The target was a DUF1436 family protein from Pseudomonadota.

Target sequence: MDMQKFAPHAIVYSNDRFYKISSQAVALIIIGDPDGVRLFLPPDESDEVLGRAVRQALAASKAVPREYVSQLINSGELKRKGEEENSLMMKKFGYANKRTLYKSMKFCSVSVISEGIEFQPTHRKGLSGYTVRTDLDLIPVIVPDTASDMELGLALREAFARCT

Starting binder sequence: MTKEERREYYQKLIDEVKDDLEKRNFSLELDDKLIVTLKVKGSPFYNKVESIEDFHKWIKENR

Folding the sequences together gives this model.
Amino acid sequence: MDMQKFAPHAIVYSNDRFYKISSQAVALIIIGDPDGVRLFLPPDESDEVLGRAVRQALAASKAVPREYVSQLINSGELKRKGEEENSLMMKKFGYANKRTLYKSMKFCSVSVISEGIEFQPTHRKGLSGYTVRTDLDLIPVIVPDTASDMELGLALREAFARCT
Amino acid sequence: MTKEERREYYQKLIDEVKDDLEKRNFSLELDDKLIVTLKVKGSPFYNKVESIEDFHKWIKENR
């Protein structure tokens, strides 16, 4: 892995009962980091606290060696950790099954870019898949890297408002 | 190379490793902005592929 081109990445899920804000590990893929930051917040949380959580997740994003990615891909760890995460969310927030957990779920990615911090809205595809479609006008929200926590939270909410 | 030609090329690369990845419950998806994601069945993790060309090469060299 070429660590010289590292940029922080985070992800956010939102449904009717929580936000989940997580840091990502960066290598030849940008991947969920089982050892990274993972924060759960209520849907009615303040913009400032949401933005602070986003900043915290971005700060925890790290470059990892390709061997780390290889181990995750080949060991079944991503699948196992993912199922553990689904079980945690269902138990913690009272969902009966994965279908009800994901029924209203929206997803945004967050990345540091040269223009600042980019919040990318997505279109839900299937139970738990998410994609960007140009015909759905999923324009990213971009704020400067000097944005306050409140401004980050507002940007995140706006990006979720654009999700389909 | 045009956007459509690049999409076709990326899809070819995805197709060439599809069976190897499916054995491990992974799949690749290509969106309209030519972003490739690695999907893990039953997992909430979102995994963006930085370079499908580098990822394809890496998969071929490691399985």

All structures, and all effects on binding, were predicted by computation rather than measured.

The first step changed binder Glu29 to Leu and Asn47 to Thr. Glu29 had grazed target Lys125, while Asn47 had touched target Ile31 and hydrogen-bonded to the Gly32 backbone. The variant was expected to bind about equally well, so the start remained the working design. Leu29 found no stable partner, and Thr47 exchanged the hydrogen bond for contact with target Ile29, perhaps an even trade.

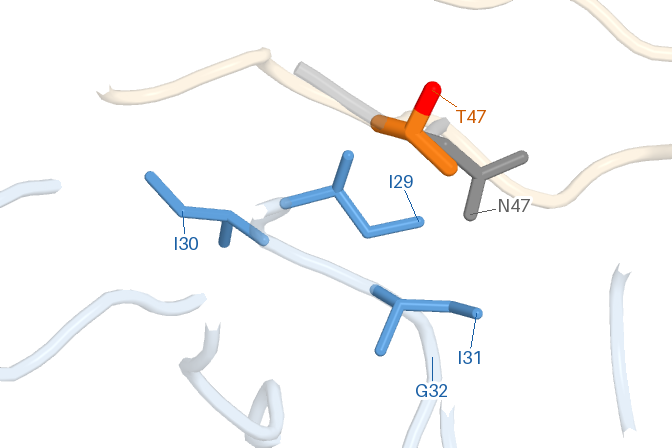
Asn47 to Thr near target Ile29 through Gly32, with the old side chain gray, the new one orange and target residues blue. Dashes in these pictures mark polar contacts in a single prediction; the text goes by what most predictions agree on, which may be fewer bonds.

Phe26 to His altered a strand residue resting on target Ile73 and Leu78. Predicted binding hardly moved, and Phe stayed. His26 touched only Ile73, while binder Lys39 gained a hydrogen bond to the target's Tyr130 backbone. Reaching Leu78 from here appeared dispensable.

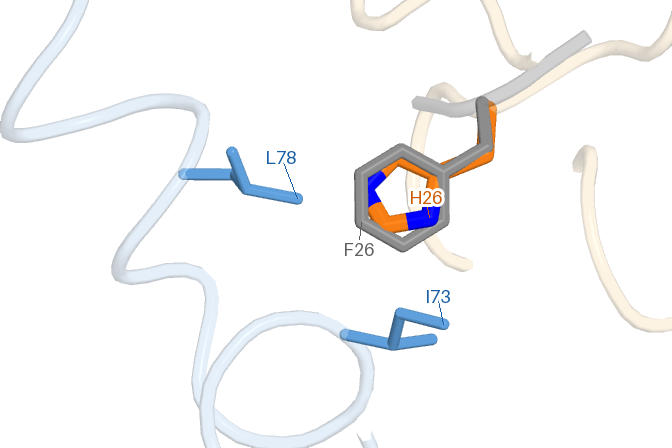
Phe26 to His beside target Ile73 and Leu78.

Phe45 to Ser removed a ring from the binder's long loop, where it had lain against target Leu78, Lys81 and Gly82. The result was expected to be a much stronger binder and became the working design. Ser45 formed a backbone-to-backbone hydrogen bond with target Tyr130, which binder Lys39 and Tyr46 also engaged, and the binder's Gly42 backbone bonded to target Lys98. Shedding the ring probably let the loop settle against the target's strand.

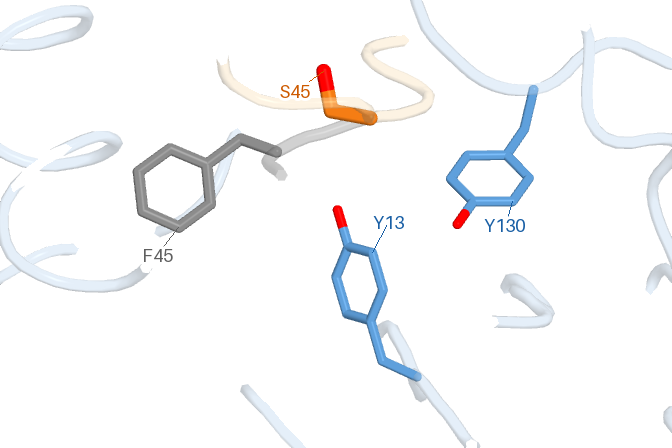
Phe45 to Ser near target Tyr13 and Tyr130, with the old binder laid onto the new pose.

Next came Asp32 to Glu and Val40 to Trp. The loop aspartate had hydrogen-bonded to target Thr134, near the like charge of Asp135; the strand valine had touched target Leu78 and Lys79. A weaker binder was predicted, and neither mutation was kept. Both replacements retained those contacts, but the binder's Ser45 lost its bond and its Tyr46 left target Thr131 and Val132. The bulky indole may have displaced the long loop.

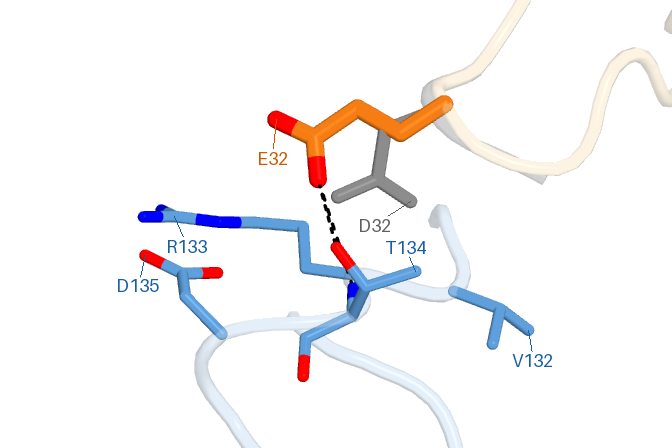
Asp32 to Glu beside target Val132, Arg133, Thr134 and Asp135.

Two loop mutations followed, Asn47 to Met and Glu50 to Asp. Asn47 had contacted target Ile31, and Glu50 had lain against target Leu28 and Ile30, pairing backbones with Leu28. The variant was expected to bind more weakly and was dropped. Met47 additionally reached target Leu78, whereas Asp50 kept the backbone bond but no longer packed against Leu28. Binder Gly42 also lost a bond to target Asn86, suggesting a wider disturbance of the loop.

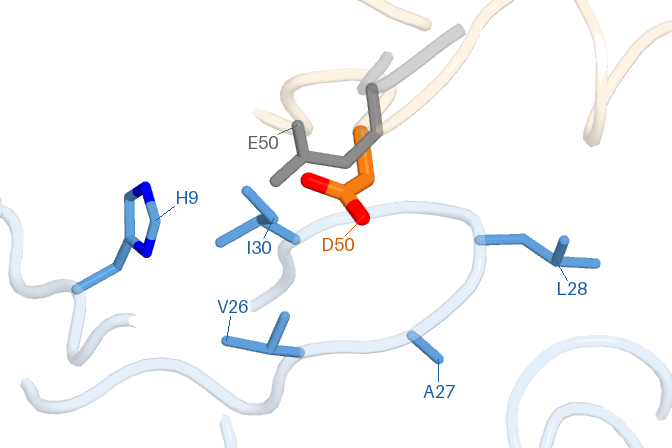
Glu50 to Asp near target Ala27, Leu28 and Ile30.

Phe26 to Tyr added a hydroxyl to the ring facing target Ile73 and Leu78. Expected binding was essentially unchanged, as was the working design. Tyr26 kept both contacts and hydrogen-bonded to the Ile73 backbone, a gain that may only have repaid the cost of removing water from the hydroxyl.

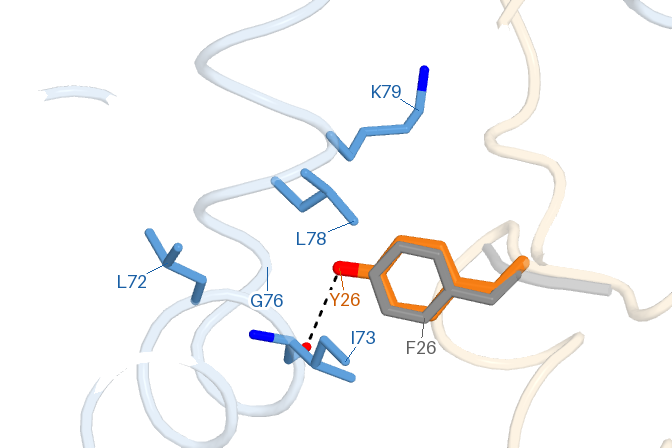
Phe26 to Tyr near target Leu72, Ile73 and Leu78.

Another step combined Asn25 to Ser, in a loop touching target Lys79, with Phe55 to Tyr, in the second helix against target Ile29 and Ile73. The pair was predicted to be neutral and was set aside. Ser25 still met Lys79. Tyr55 lost Ile73, but binder Leu38 picked up both isoleucines, so the packing seemed merely redistributed.

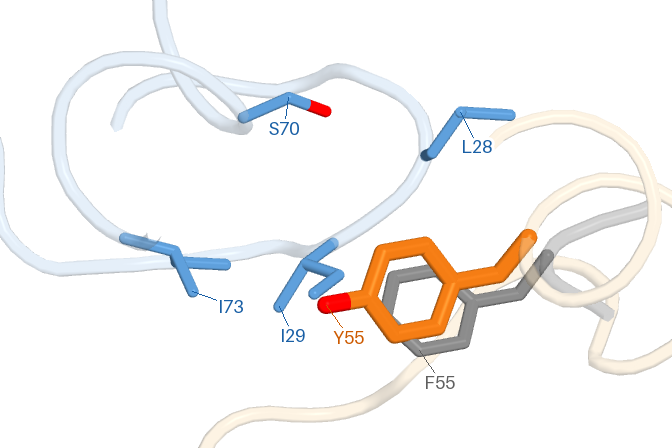
Phe55 to Tyr among target Leu28, Ile29, Ser70 and Ile73.

Asp31 to Asn neutralized a strand residue that only brushed target Thr131 and Val132. This was expected to give a weaker binder, and Asp was retained. Asn31 made the same faint contacts, yet binder Ser45 and Tyr46 both lost their hold on target Tyr130. The carboxylate may have helped position the binder indirectly.

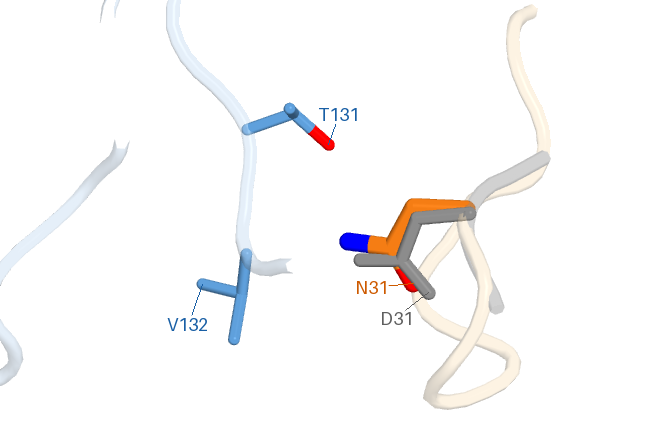
Asp31 to Asn beside target Thr131 and Val132.

Ser43 to Gly and Ser45 to Phe both fell in the long loop. Ser43 had skimmed target Gly82, Glu83 and Asn86, and Ser45 had paired backbones with target Tyr130. Predicted binding fell sharply, so both serines stayed. Gly43 had no lasting contact, while Phe45 returned to target Leu78 at the expense of the backbone bond. This fitted the idea that the ring kept the loop off the target's strand, although glycine's flexibility could have contributed.

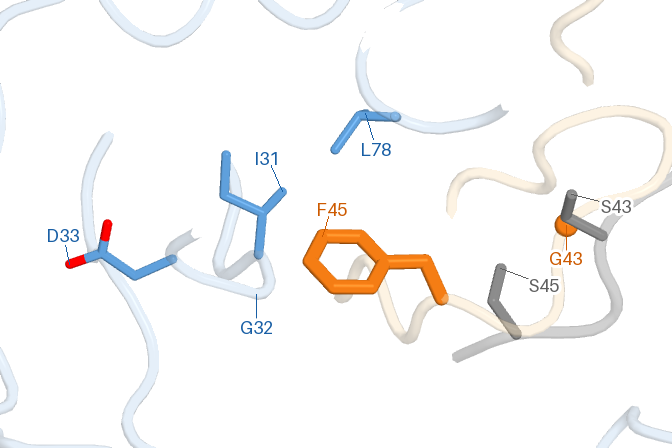
Ser45 to Phe and Ser43 to Gly near target Ile31, Gly32, Asp33 and Leu78, with the old binder laid onto the new pose.

Val40 to Phe was then paired with Pro44 to Val. Val40 had rested on target Leu78 and Lys79; the loop proline had touched target Tyr102 and bonded through its backbone to Tyr13. The variant, expected to be a far weaker binder, was discarded. Phe40 kept the same neighbors and Val44 touched both tyrosines, but the backbone bonds from binder positions 44 and 45 disappeared. Added bulk or the loss of proline's rigidity could have distorted the loop.

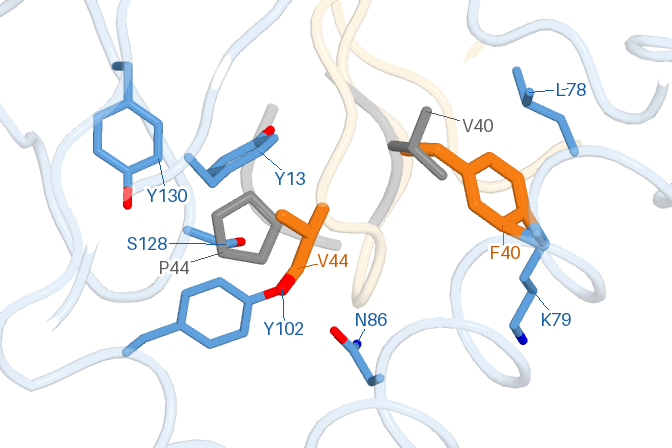
Pro44 to Val and Val40 to Phe near target Tyr13, Leu78, Lys79 and Tyr102.

Ser43 to Ile came with Trp58 to Phe. The serine had scarcely reached the target helix around Gly82, while the tryptophan, in the binder's second helix, had covered target Leu28, Ser70 and Ile73. Together they were expected to make a stronger binder, which became the working design. Ile43 settled against target Gly82 and Glu83, Phe58 exchanged Ile73 for Val69, and the binder's Lys41 backbone bonded to target Lys79. Either mutation may have improved the fit to the target's helices.

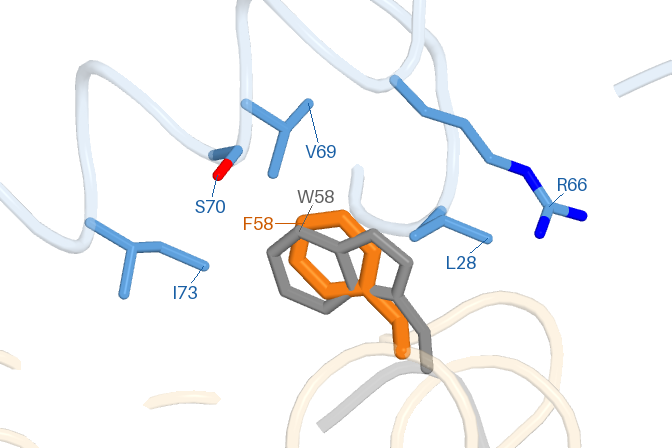
Trp58 to Phe among target Leu28, Val69, Ser70 and Ile73.

Asn25 to Asp and Glu50 to Asp changed the residue next to target Lys79 and the one spanning target Leu28 and Ile30. With no clear difference in predicted binding, neither was adopted. Asp25 formed a salt bridge with Lys79, while Asp50 lost Ile30. The effects may have cancelled, or both may have been small.

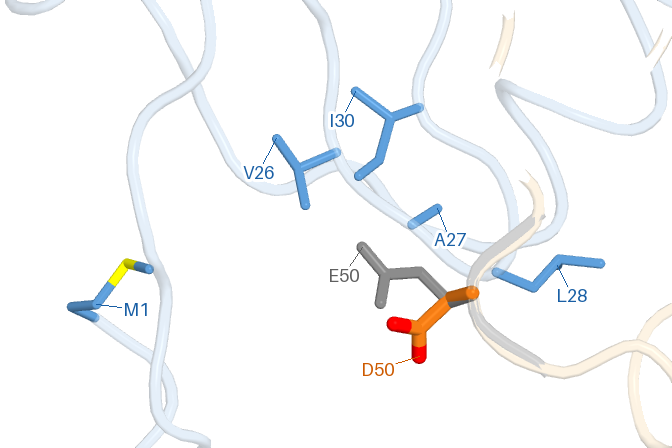
Glu50 to Asp near target Met1, Leu28 and Ile30.

Asp31 to Leu put a hydrocarbon side chain at the strand position lightly touching target Thr131 and Val132. A much weaker binder was expected, and the mutation was rejected. The complex could not be modelled reliably, so no contacts explained the result. As with Asn, the loss suggested that Asp31 mattered more than its sparse contacts implied.

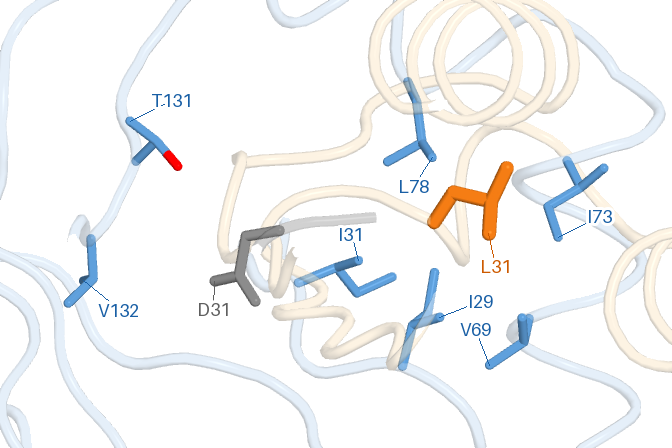
Asp31 to Leu laid onto the earlier design's pose, with target residues including Thr131 and Val132.

Lys33 to Ser shortened a loop residue lying on target Thr134, and Asn62 to Gln lengthened a helix residue just reaching target Ser70 and Asn74. This variant was expected to be a stronger binder, and both mutations entered the working design. Ser33 only grazed target Val132, but Gln62 hydrogen-bonded to Ser70 and Asn74, and binder Tyr46 and Asn47 gained hydrogen bonds too. Glutamine's extra methylene plausibly supplied the reach, though its effect was not isolated.

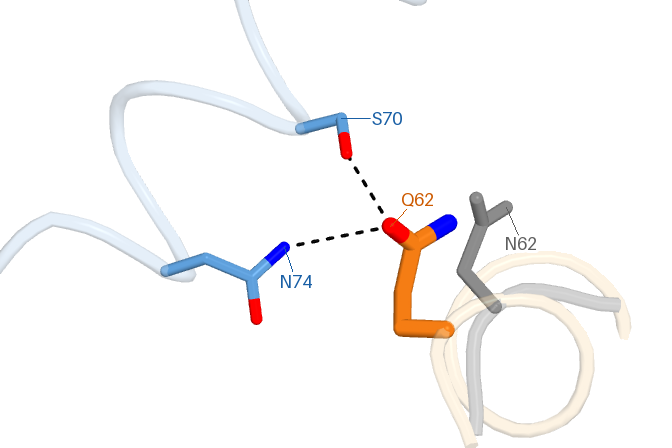
Asn62 to Gln beside target Ser70 and Asn74.

Phe26 to Leu was tried with Glu50 to Asp. The ring had touched target Ile73 and Leu78, and the glutamate target Leu28 and Ile30. Binding was predicted to weaken, and the pair was dropped. The smaller residues lost Leu78 and Ile30, respectively. Each loss had been tolerated before, so the cause may have been their combination, or the accompanying loss of hydrogen bonds from binder Tyr46 and Asn47.

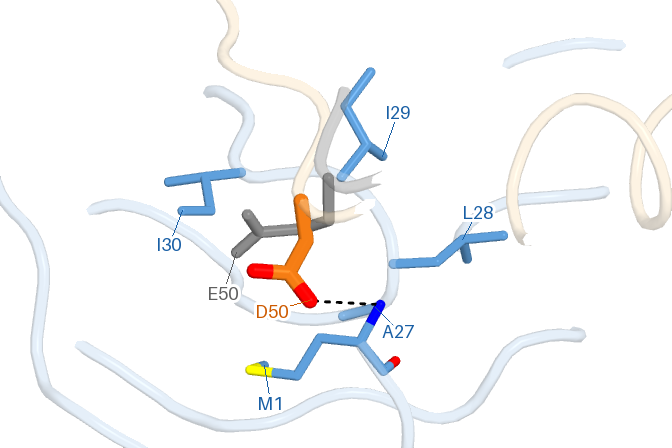
Glu50 to Asp beside target Leu28, Ile29 and Ile30.

Tyr46 to Glu was coupled with Gln62 to Asn. The loop tyrosine had leaned on target Phe107, its backbone bonded to target Tyr13 and Gln24, while Gln62 had bridged target Ser70 and Asn74. The outcome was expected to be a far weaker binder and was not kept. Glu46 still touched Phe107, but all those hydrogen bonds vanished. A carboxylate probably suited the aromatic surface poorly, and the shorter amide may have added to the cost.

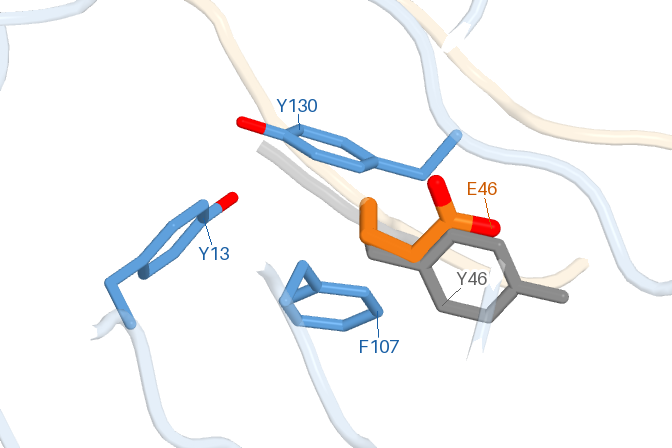
Tyr46 to Glu near target Tyr13, Phe107 and Tyr130.

Tyr46 to Arg and Glu50 to Gln changed the residues lying, respectively, on target Phe107 and on target Leu28 and Ile30. Expected binding stayed level, and the working design stood. Arg46 lost the tyrosine's backbone bonds but stretched across target Phe107, Tyr130, Thr131 and Val132, bonding to the Tyr130 backbone. Gln50 added a bond to the target's Ala27 backbone. These gains apparently offset the losses.

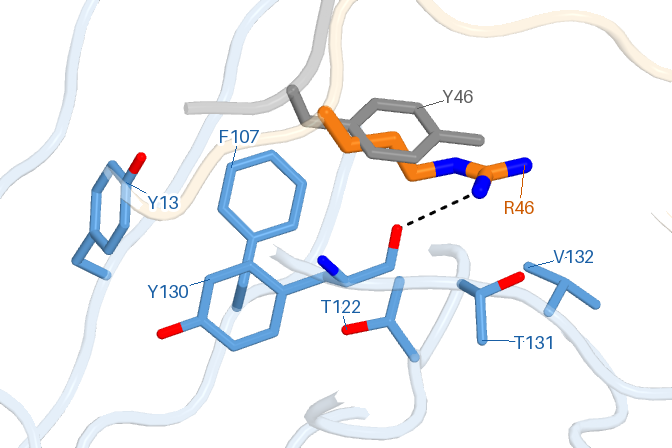
Tyr46 to Arg among target Phe107, Tyr130, Thr131 and Val132.

Asn25 to Tyr and Ile43 to Trp enlarged one loop residue touching target Lys79 and another touching target Gly82 and Glu83. The prediction was a much weaker binder, which was set aside. Tyr25 stayed on Lys79 and Trp43 spread to target Lys79 and Tyr102, but binder Tyr46 and Asn47 lost their hydrogen bonds. The extra bulk may have pried the long loop out of place.

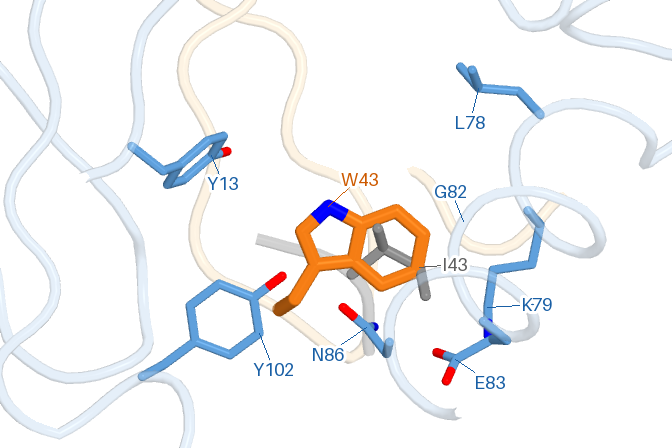
Ile43 to Trp near target Lys79, Gly82, Glu83 and Tyr102.

Phe26 to Tyr was combined with Pro44 to Gly. Phe26 had contacted target Ile73 and Leu78, and Pro44 target Tyr102 and Ser128. The variant was expected to be a comparable binder and was not carried forward. Tyr26 added bonds to the backbone of target Leu72 and Ile73, and the Gly44 backbone bonded to target Tyr13 and Tyr102, perhaps compensating for proline's lost packing and rigidity.

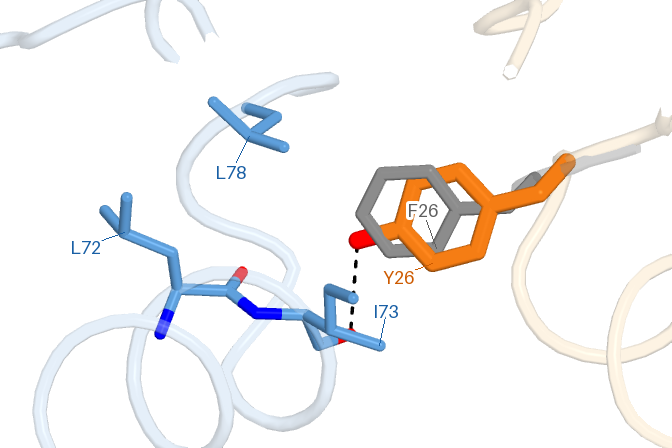
Phe26 to Tyr beside target Leu72, Ile73 and Leu78.

The best design overall carried Lys33 to Ser, Ser43 to Ile, Phe45 to Ser, Trp58 to Phe and Asn62 to Gln. Its interface was confidently modelled, and it was expected to be a much stronger binder than the start.

Final binder sequence: MTKEERREYYQKLIDEVKDDLEKRNFSLELDDSLIVTLKVKGIPSYNKVESIEDFHKFIKEQR

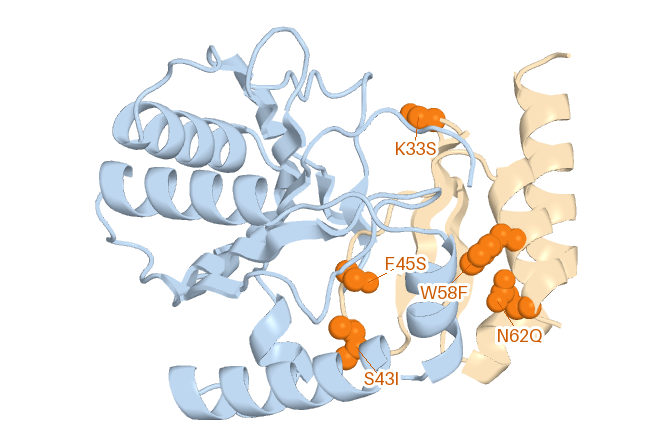
The whole final complex, with the target pale blue, the binder pale orange and side chains that differ from the start as orange spheres.

The predictions favored a binder whose long loop, from position 41 to 50, could lay its backbone against the target, pairing with target Leu28 and Ile30 and bonding to Tyr13 and Gln24. The clearest preference was for a small Ser over Phe at binder position 45, although its bond to target Tyr130 was not evident in the final model. Position 46 suited Tyr against target Phe107, with Arg tolerated alongside Gln50, and position 31 favored Asp over Asn or Leu.

Around that loop, the models favored moderately sized hydrophobic groups, binder Val40 and Ile43, against the target helix from Leu78 to Glu83. Rings at binder positions 26, 55 and 58 covered target Leu28, Ile29, Val69 and Ile73, and Gln62 offered an amide long enough to reach target Ser70 and Asn74. Aromatics at binder position 40, Trp at 43, Val at 44 and Glu at 46 looked best avoided, though each was tested only with another mutation. Extra packing brought no predicted benefit when it came with the loss of the loop's backbone hydrogen bonds.